The target was a putative bacterial pterin-4-alpha-carbinolamine dehydratase, or possibly one domain of it. Its site consisted mainly of helical residues and adjoining loops, and the binder was a nanobody, numbered here sequentially along its chain.

Target sequence: MGTLDHLKCEACSVNAHRLSADEIASLMPDVPHWELIEDGTIQKLKRVFRTDNFIQSIALTNAIAEQAEKENHHPQLIVEYSSVTVIWWTHKIHGLHKNDFIMAYHTSTLYANMAG

Starting nanobody: QVQLQESGGGLVQPGGSLRLSCIASGRTDSLAWMGWFRQVPGKERTFVSGINLRSDIPYYVNSVKGRFTISRDRAKNTVYLQMNSLKPEDTAVYYCAAKGPLVEPKYWGQGTQVTVSS

Predicted starting complex, target first:
């Protein structure tokens, strides 16, 4: 297997492994600038991406959407004239799965490539 | 591959300070983060702090926030853990760890004992 196979999302069932607090903590350094939040009892990864204008906000949103379709794992997006808020979690397990960290990592990469 | 060597442990009174060091050698170009775990006898290792090697952004477990500071010297491939306001519950063997992105830690040091006691 190639060295990047671990950066692809896997199929996730209702029985998929929900990450423990220790597991989440050890993964957070891999996704700098992402915030661990709690929405009720559900842990999620949140980041606000600053953009220069609404066209850039839409462009980032479209890039994220394309990656989400490719990996079959989808975020909450809040698109504003100078920002895109991206929130990852796995609905089926009511919390965080490794897929959420993989997608947060990809999202950061997409933004870095766009913002130059 | 990668070898990690810790130093800086010891015996200290409550409220005291210690600074741990971890030097990485070998094929270090594939590492994404370095960090620290600790282990109390009879329990599993638990995460303490880690630092992203590209961004230098740290992360801390809540029990050490405000007391511990992780940093690094890029030129020396060395990560530091400054431990202030030490408490008896910080007593443990501290292990340096390193890994590539989004995987379990792969490389481990031999550990260094930190004992906080009167």
């Amino acid at each position: 297997m190639g060295t990047l196979d671990h950066l692809k999302c896997e199929a996730c069932s209702v029985n998929a492994h929900r990450l423990s607090a220790d597991e989440i903590a050890s993964l957070m350094p891999d996704v700098p600038h992402w915030e661990l939040i709690e929405d009720g009892t559900i842990q999620k990864l949140k980041r606000v991406f600053r953009t220069d204008n609404f066209i850039q906000s839409i462009a980032l949103t479209n890039a994220i959407a394309e990656q989400a379709e490719k990996e079959n794992h989808h975020p909450q997006l809040i698109v504003e004239y100078s920002s895109v808020t991206v929130i990852w979690w796995t609905h089926k397990i009511h919390g965080l799965h490794k897929n959420d960290f993989i997608m947060a990592y990809h999202t950061s990469t997409l933004y870095a490539n766009m913002a130059g | 591959q990668v070898q990690l060597q810790e130093s800086g442990g010891g015996l200290v009174q409550p409220g005291g300070s210690l600074r741990l060091s971890c030097i990485a050698s070998g094929r270090t170009d594939s590492l994404a983060w370095m960090g620290w775990f600790r282990q109390v006898p009879g329990k599993e290792r638990t995460f303490v702090s880690g630092i992203n090697l590209r961004s230098d952004i740290p992360y801390y477990v809540n029990s050490v926030k405000g007391r511990f500071t992780i940093s690094r010297d890029r030129a020396k491939n060395t990560v530091y853990l400054q431990m202030n306001s030490l408490k008896p519950e910080d007593t443990a063997v501290y292990y340096c760890a390193a890994k590539g992105p989004l995987v379990e830690p792969k490389y481990w040091g031999q550990g260094t004992q930190v004992t906080v006691s009167s």

The nanobody's CDR1, CDR2 and framework lay along the target stretch from A25 to H33. Its CDR3 reached the target's D30 and a largely hydrophobic patch of L7, F101, I102 and Y105. All structures and changes in binding described here were computed, and none was measured.

The first mutant was S55->D, at a CDR2 serine that rested against the target's P32. It ranked far worse than the starting design. No reliable pose emerged, possibly because a carboxylate is costly to desolvate beside a proline ring.

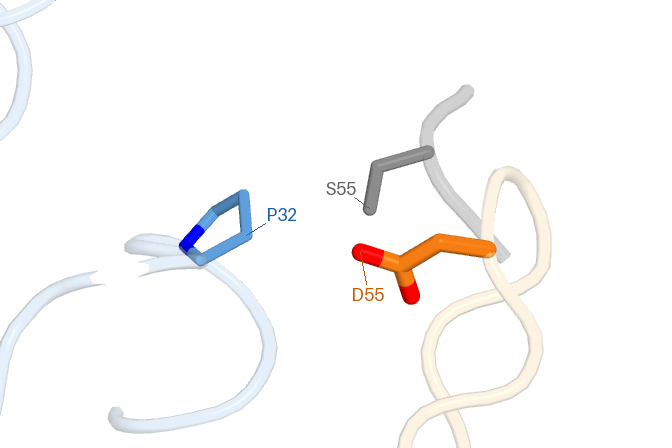
S55->D beside target P32, with the old side chain gray, the new one orange and target residues blue. The close-ups each come from a single predicted structure, whose polar contacts are dashed; the discussion ignores those that don't recur across predictions.

W33->K + I51->Q + P101->M + L102->F spanned all three CDRs. W33 had touched the target's P29, I51 had no steady partner, P101 met H6 and Y105, and L102 filled the hydrophobic patch while its backbone hydrogen-bonded to D30 and K98. Predicted affinity fell sharply. The complex was uncertain, and no single substitution could be blamed.

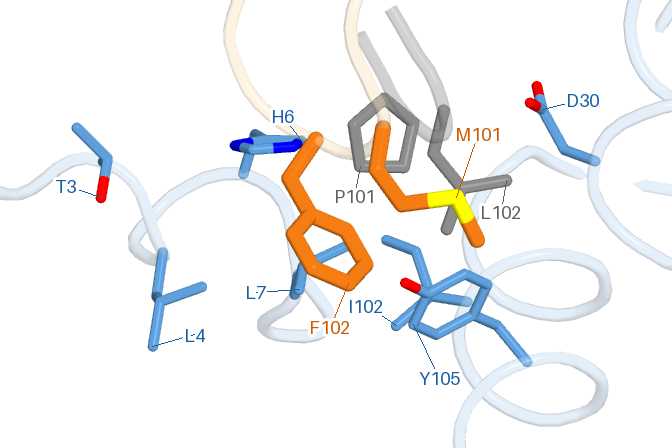
L102->F and P101->M, overlaid on the earlier pose, near target H6, L7, I102 and Y105.

P101->R was tested alone, replacing the CDR3 proline that lay on the target's Y105 and made a backbone hydrogen bond to H6. It was predicted to be strongly deleterious. With no dependable pose to inspect, one guess is that a long, charged side chain suited the hydrophobic patch poorly.

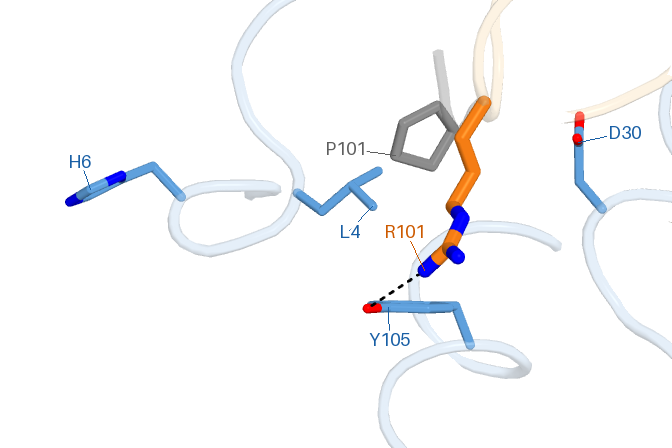
P101->R with target L4, H6, D30 and Y105.

K106->Y changed a CDR3 lysine that had no lasting contact with the target. Computed binding went up, and this became the best design so far. The tyrosine only grazed the target's S26, but contacts shifted elsewhere. The binder's W33 gained packing and a hydrogen bond with D30, and F47 gained a backbone hydrogen bond to D22. Meanwhile P101 and V103 lost their hold on H6, and L102 lost its bond to K98. The benefit was probably indirect, through a reseating of the loop.

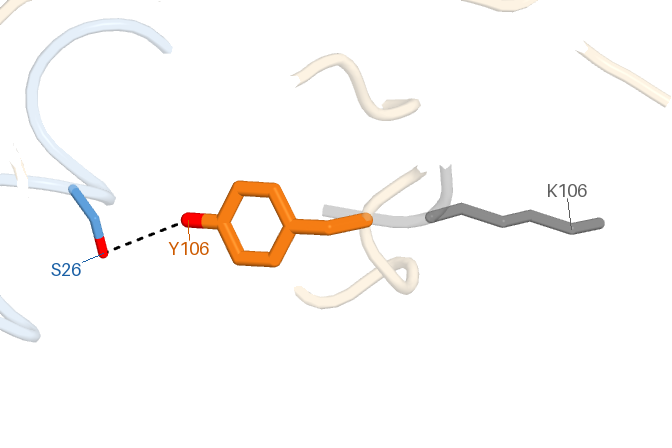
K106->Y near target S26.

On that background, S55->E again replaced the serine next to the target's P32. This mutant was far inferior by the score and could not be placed with confidence. Extra reach evidently did not make an acid more acceptable there.

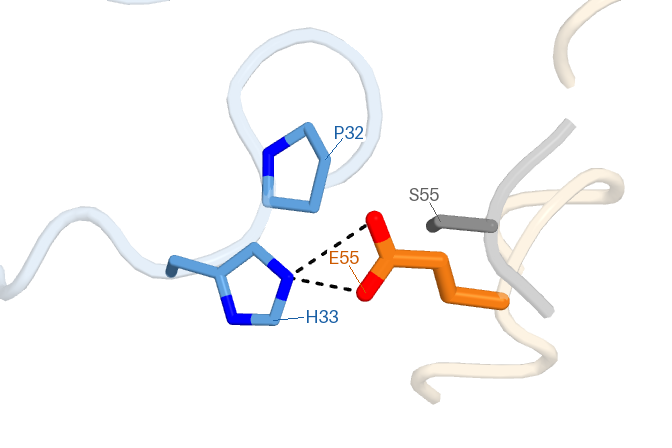
S55->E with target P32 and H33.

N52->F altered a CDR2 asparagine that hydrogen-bonded to the backbone of the target's P29 and leaned on P32. Computed binding dropped steeply, leaving no trustworthy pose. Phenylalanine cannot supply that hydrogen bond, and its ring may also have been too large.

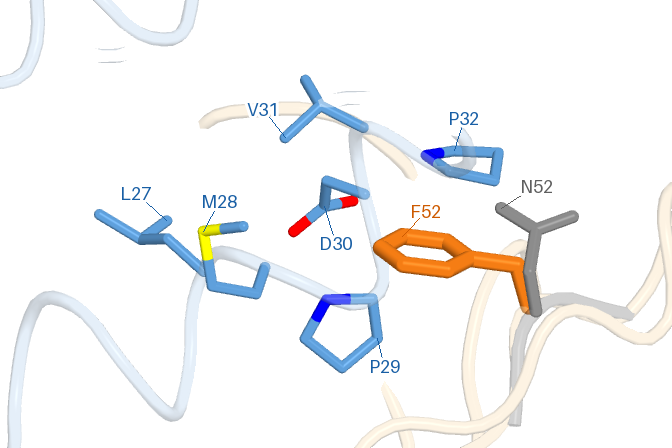
N52->F, overlaid on the earlier pose, along target L27 to P32.

S55->V put a small hydrophobic residue in place of the serine touching the target's P32. It ranked much worse, with an unresolved binding mode. Charge therefore could not be the whole explanation at this position. Aspartate, glutamate and valine are all larger than serine, so limited room or a disturbed CDR2 turn seemed more likely.

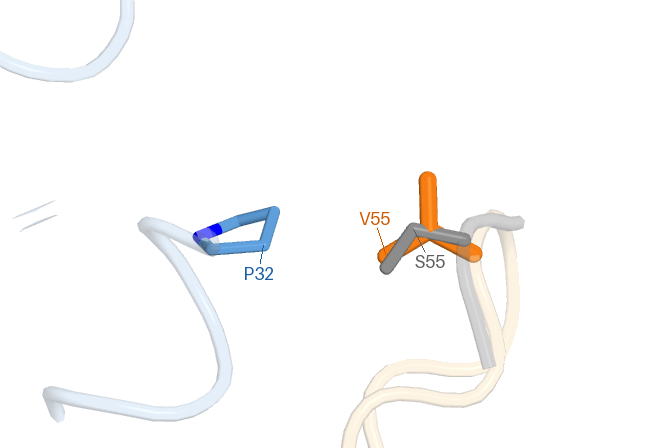
S55->V beside target P32.

N52->D kept the shape of the asparagine that bonded to the target's P29 backbone but exchanged its amide for an acid. Predicted affinity fell a long way, and the model settled on no firm pose. A backbone carbonyl needs a hydrogen-bond donor, which charged aspartate lacks. Together with the phenylalanine result, this pointed to the amide NH2 as the useful feature.

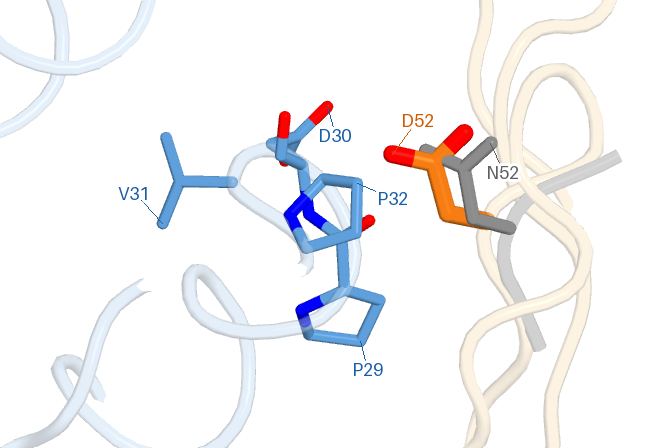
N52->D, overlaid on the earlier pose, with target P29, D30, V31 and P32.

Next came N52->L + S55->G + Y59->V + E104->D. N52 and S55 had flanked the target's P32, Y59 covered A25, M28 and P29, and E104 brushed G2 and H6. The set was predicted to be highly deleterious and gave no credible complex. Losing both the amide and the aromatic ring could account for this, although their effects were not separated.

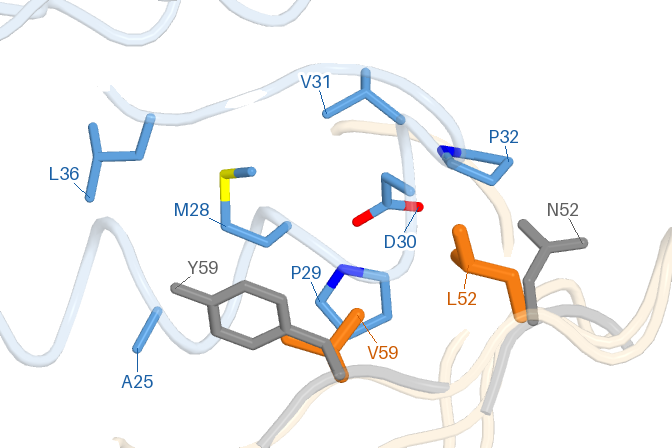
Y59->V and N52->L, overlaid on the earlier pose, near target A25, M28, P29 and P32.

Y59->S changed only the CDR2 tyrosine spread over the target's A25, M28 and P29. Computed binding went far down, and the nanobody's placement became doubtful. Serine retains a hydroxyl but probably could not cover that nonpolar surface.

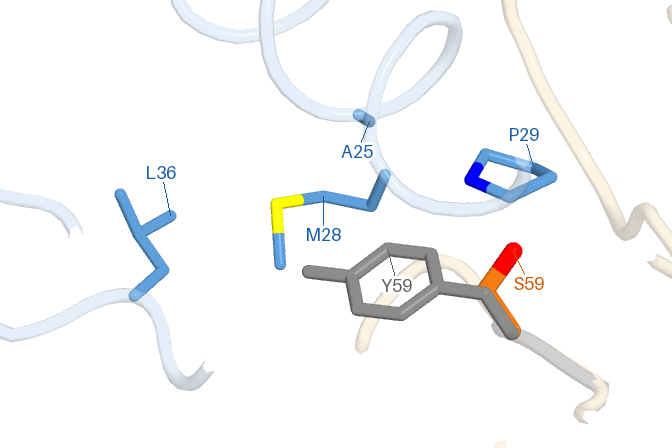
Y59->S, overlaid on the earlier pose, with target A25, M28, P29 and L36.

In N52->K + I57->Y + L102->H + Y106->F, the old residues were the asparagine bonded to the target's P29, an isoleucine against P32 and H33, the leucine in the hydrophobic patch and the tyrosine near S26. The mutant ranked far below the best design so far. Its pose was unreliable. A polar histidine in the patch was one plausible cause among several.

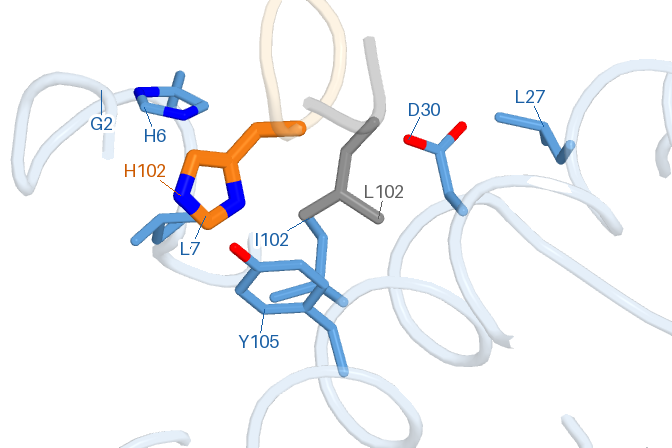
L102->H, overlaid on the earlier pose, near target L7, D30, I102 and Y105.

I57->H replaced just the CDR2 isoleucine that sat on the target's P32 and H33. By the score it was greatly inferior, and no clear pose was found. A flat, polar ring may have fitted this loop less well than a branched aliphatic side chain.

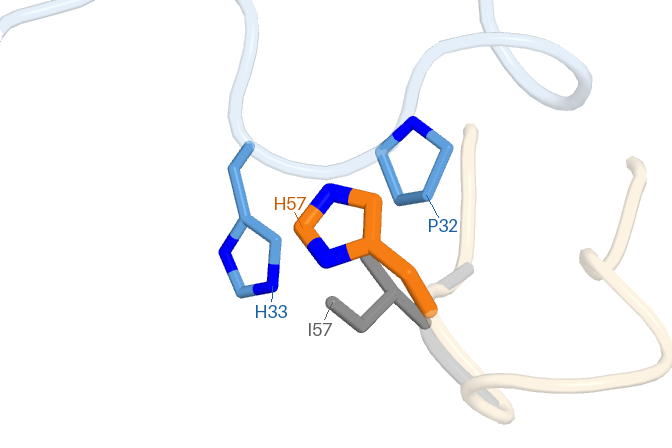
I57->H, overlaid on the earlier pose, with target P32 and H33.

N52->P + I57->L + L102->H + E104->Q combined substitutions at two CDR2 residues touching the target's P32 with others at the patch-filling leucine and the glutamate near G2 and H6. Predicted affinity declined heavily, without a convincing complex. Proline removed the donor at position 52 and histidine again made position 102 polar, so the milder substitutions could not be judged.

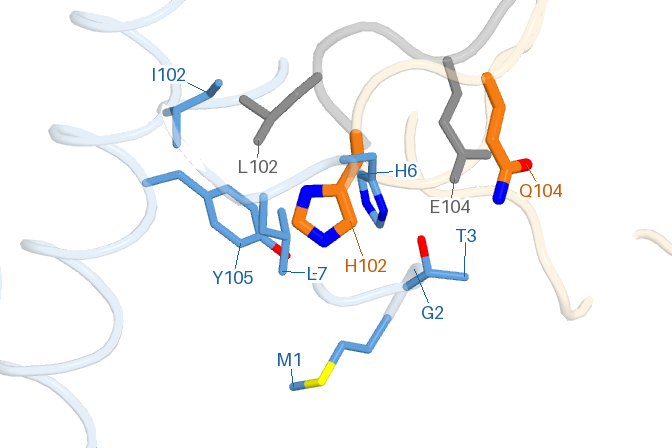
L102->H and E104->Q, overlaid on the earlier pose, near target G2, H6, L7 and Y105.

I57->T + Y59->F + G100->L + E104->D followed. I57 had contacted the target's P32 and H33, and Y59 its A25, M28 and P29, while G100 lightly touched D30 and E104 skimmed G2 and H6. The combination ranked much worse and its geometry was uncertain. Threonine may have weakened the packing, or leucine may have crowded a place that suited glycine.

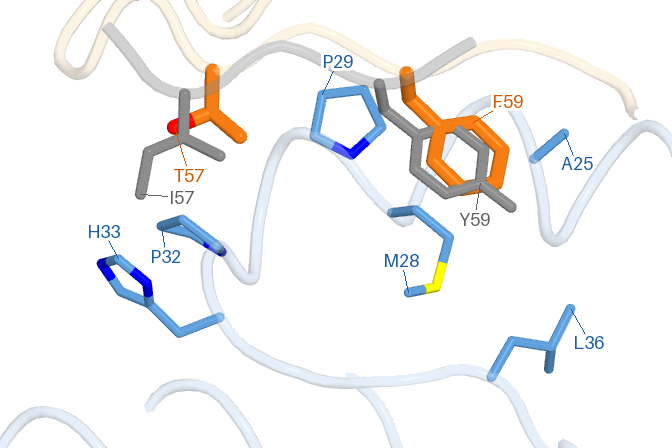
Y59->F and I57->T with target A25, M28, P29, P32 and H33.

K99->R exchanged the CDR3 lysine that formed a salt bridge with the target's D30. It was predicted to be beneficial and was carried forward alongside Y106. Arginine kept the salt bridge and added a hydrogen bond to the backbone of the target's S26. The binder's W33 also bonded to that backbone, giving up its contacts with D30, and F47 lost its packing on P29. The guanidinium group, with several donors, probably helped by serving an acid and a carbonyl at once.

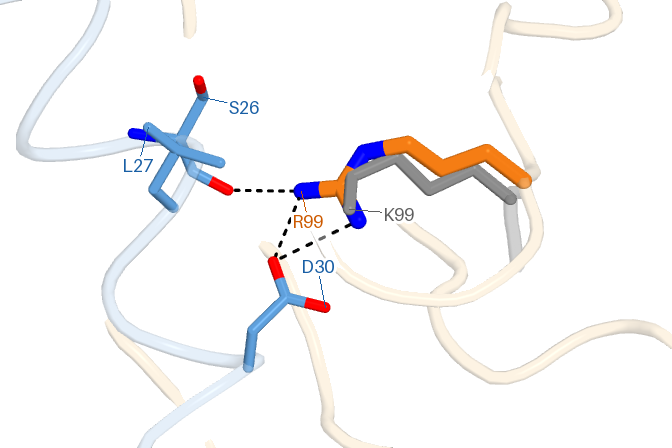
K99->R with target S26, L27 and D30.

G50->E + I57->V + Y59->W + L102->M was built on that design. G50 had lain just within reach of the target's P29, I57 and Y59 packed along the stretch from A25 to H33, and L102 occupied the hydrophobic patch. Computed binding fell markedly, and no pose could be trusted. Three substitutions kept their general character, making the new acid near P29 a suspect, though an unproven one.

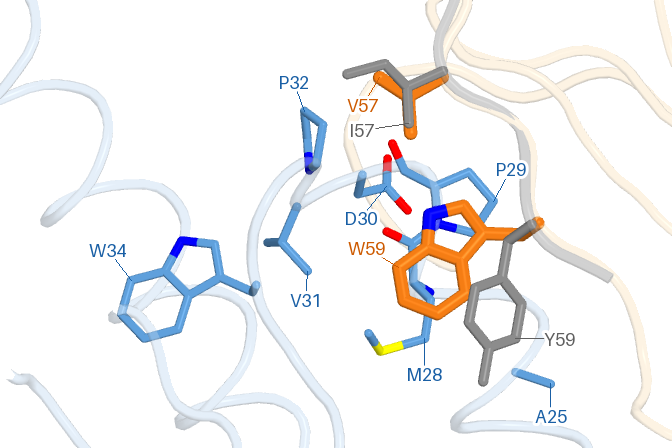
Y59->W and I57->V, overlaid on the earlier pose, near target A25, M28, P29 and P32.

W33->V + P101->L + L102->I + V103->I changed CDR1 and CDR3 together. W33 had packed on the target's P29 and bonded to the S26 backbone, P101 by now only grazed D30, L102 sat in the patch, and V103 touched K98. This mutant was superior by the score and became the best design so far.

The binder's V33 packed on the target's P29 and D30, L101 on L7 and Y105, and I103 on L7. The binder's I102 kept the backbone hydrogen bond to D30 and the packing on the target's D30, F101, I102 and Y105. In the framework, T46 gained contact with D22 and F47 regained P29, while E104 of CDR3 left H6. Spreading aliphatic side chains across the patch probably helped, but no substitution could be credited individually.

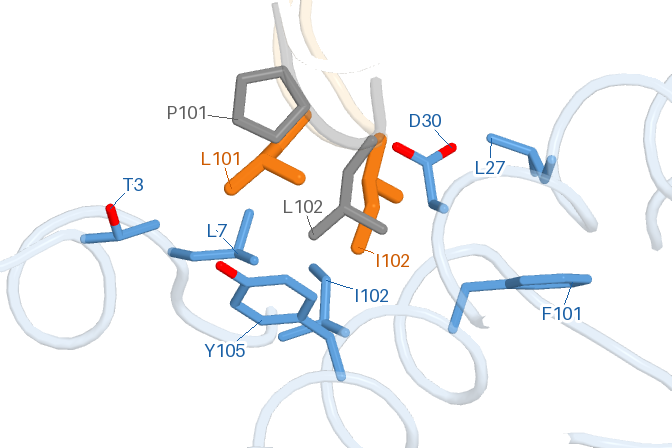
L102->I and P101->L with target L7, D30, F101, I102 and Y105.

G50->K then added a side chain at the glycine that had slight contact with the target's P29. It was predicted to be severely deleterious, with no well-defined pose. As with the earlier mutant containing glutamate here, there may have been no room for a long, charged residue.

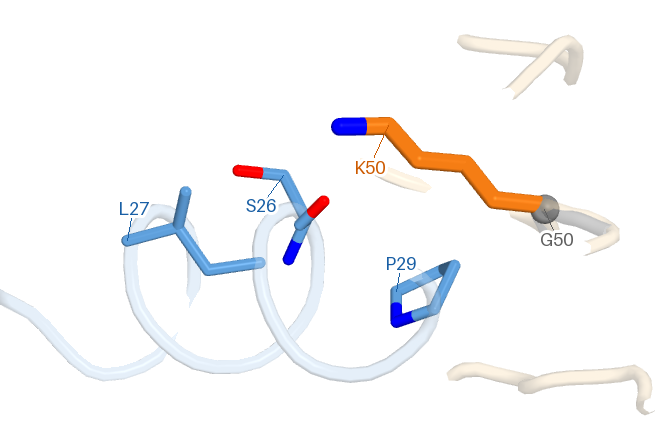
G50->K, overlaid on the earlier pose, with target S26, L27 and P29.

N52->W + I57->T + L101->F + Y106->R replaced the asparagine bonded to the target's P29, the isoleucine on P32 and H33, the leucine on L7 and Y105, and the tyrosine near S26. It ranked far worse and yielded no secure pose. Loss of the asparagine fitted the earlier results, but the other substitutions may have contributed.

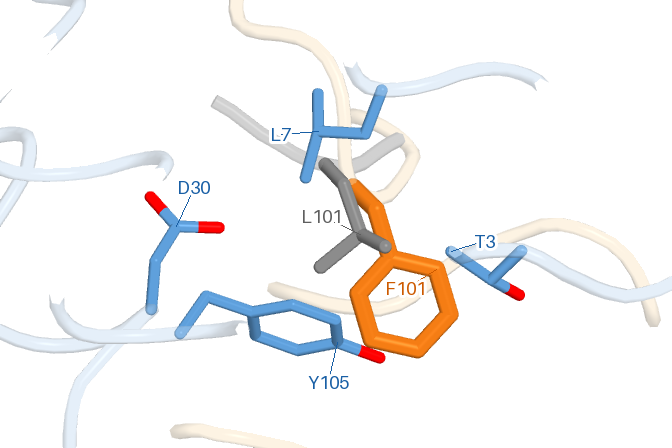
L101->F, overlaid on the earlier pose, with target T3, L7, D30 and Y105.

The best design overall carried W33->V + K99->R + P101->L + L102->I + V103->I + K106->Y. It ranked far better than the start, and its interface was predicted with confidence.

Final nanobody: QVQLQESGGGLVQPGGSLRLSCIASGRTDSLAVMGWFRQVPGKERTFVSGINLRSDIPYYVNSVKGRFTISRDRAKNTVYLQMNSLKPEDTAVYYCAARGLIIEPYYWGQGTQVTVSS

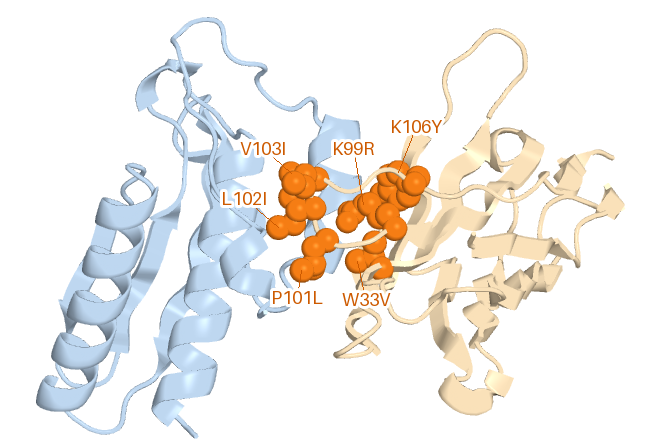
The final complex, with the target pale blue, the binder pale orange and side chains that differ from the start as orange spheres.

For this target, the predictions favored leaving the binder's CDR2 intact: an amide donor at N52 for the target's P29 backbone, a branched aliphatic I57 on P32 and H33, the Y59 ring over A25, M28 and P29, and small residues at G50 and S55. Framework T46 and F47 extended the contact to the target's D22. In CDR3 they favored arginine at 99, linking the target's D30 and S26, and tyrosine over lysine at 106. Aliphatic residues at binder positions 101 to 103, covering the target's L7, F101, I102 and Y105, were favored as a set with V33. The predictions argued against arginine at 101, lysine at 50, larger residues at 55, and losing the amide at 52 or the ring at 59.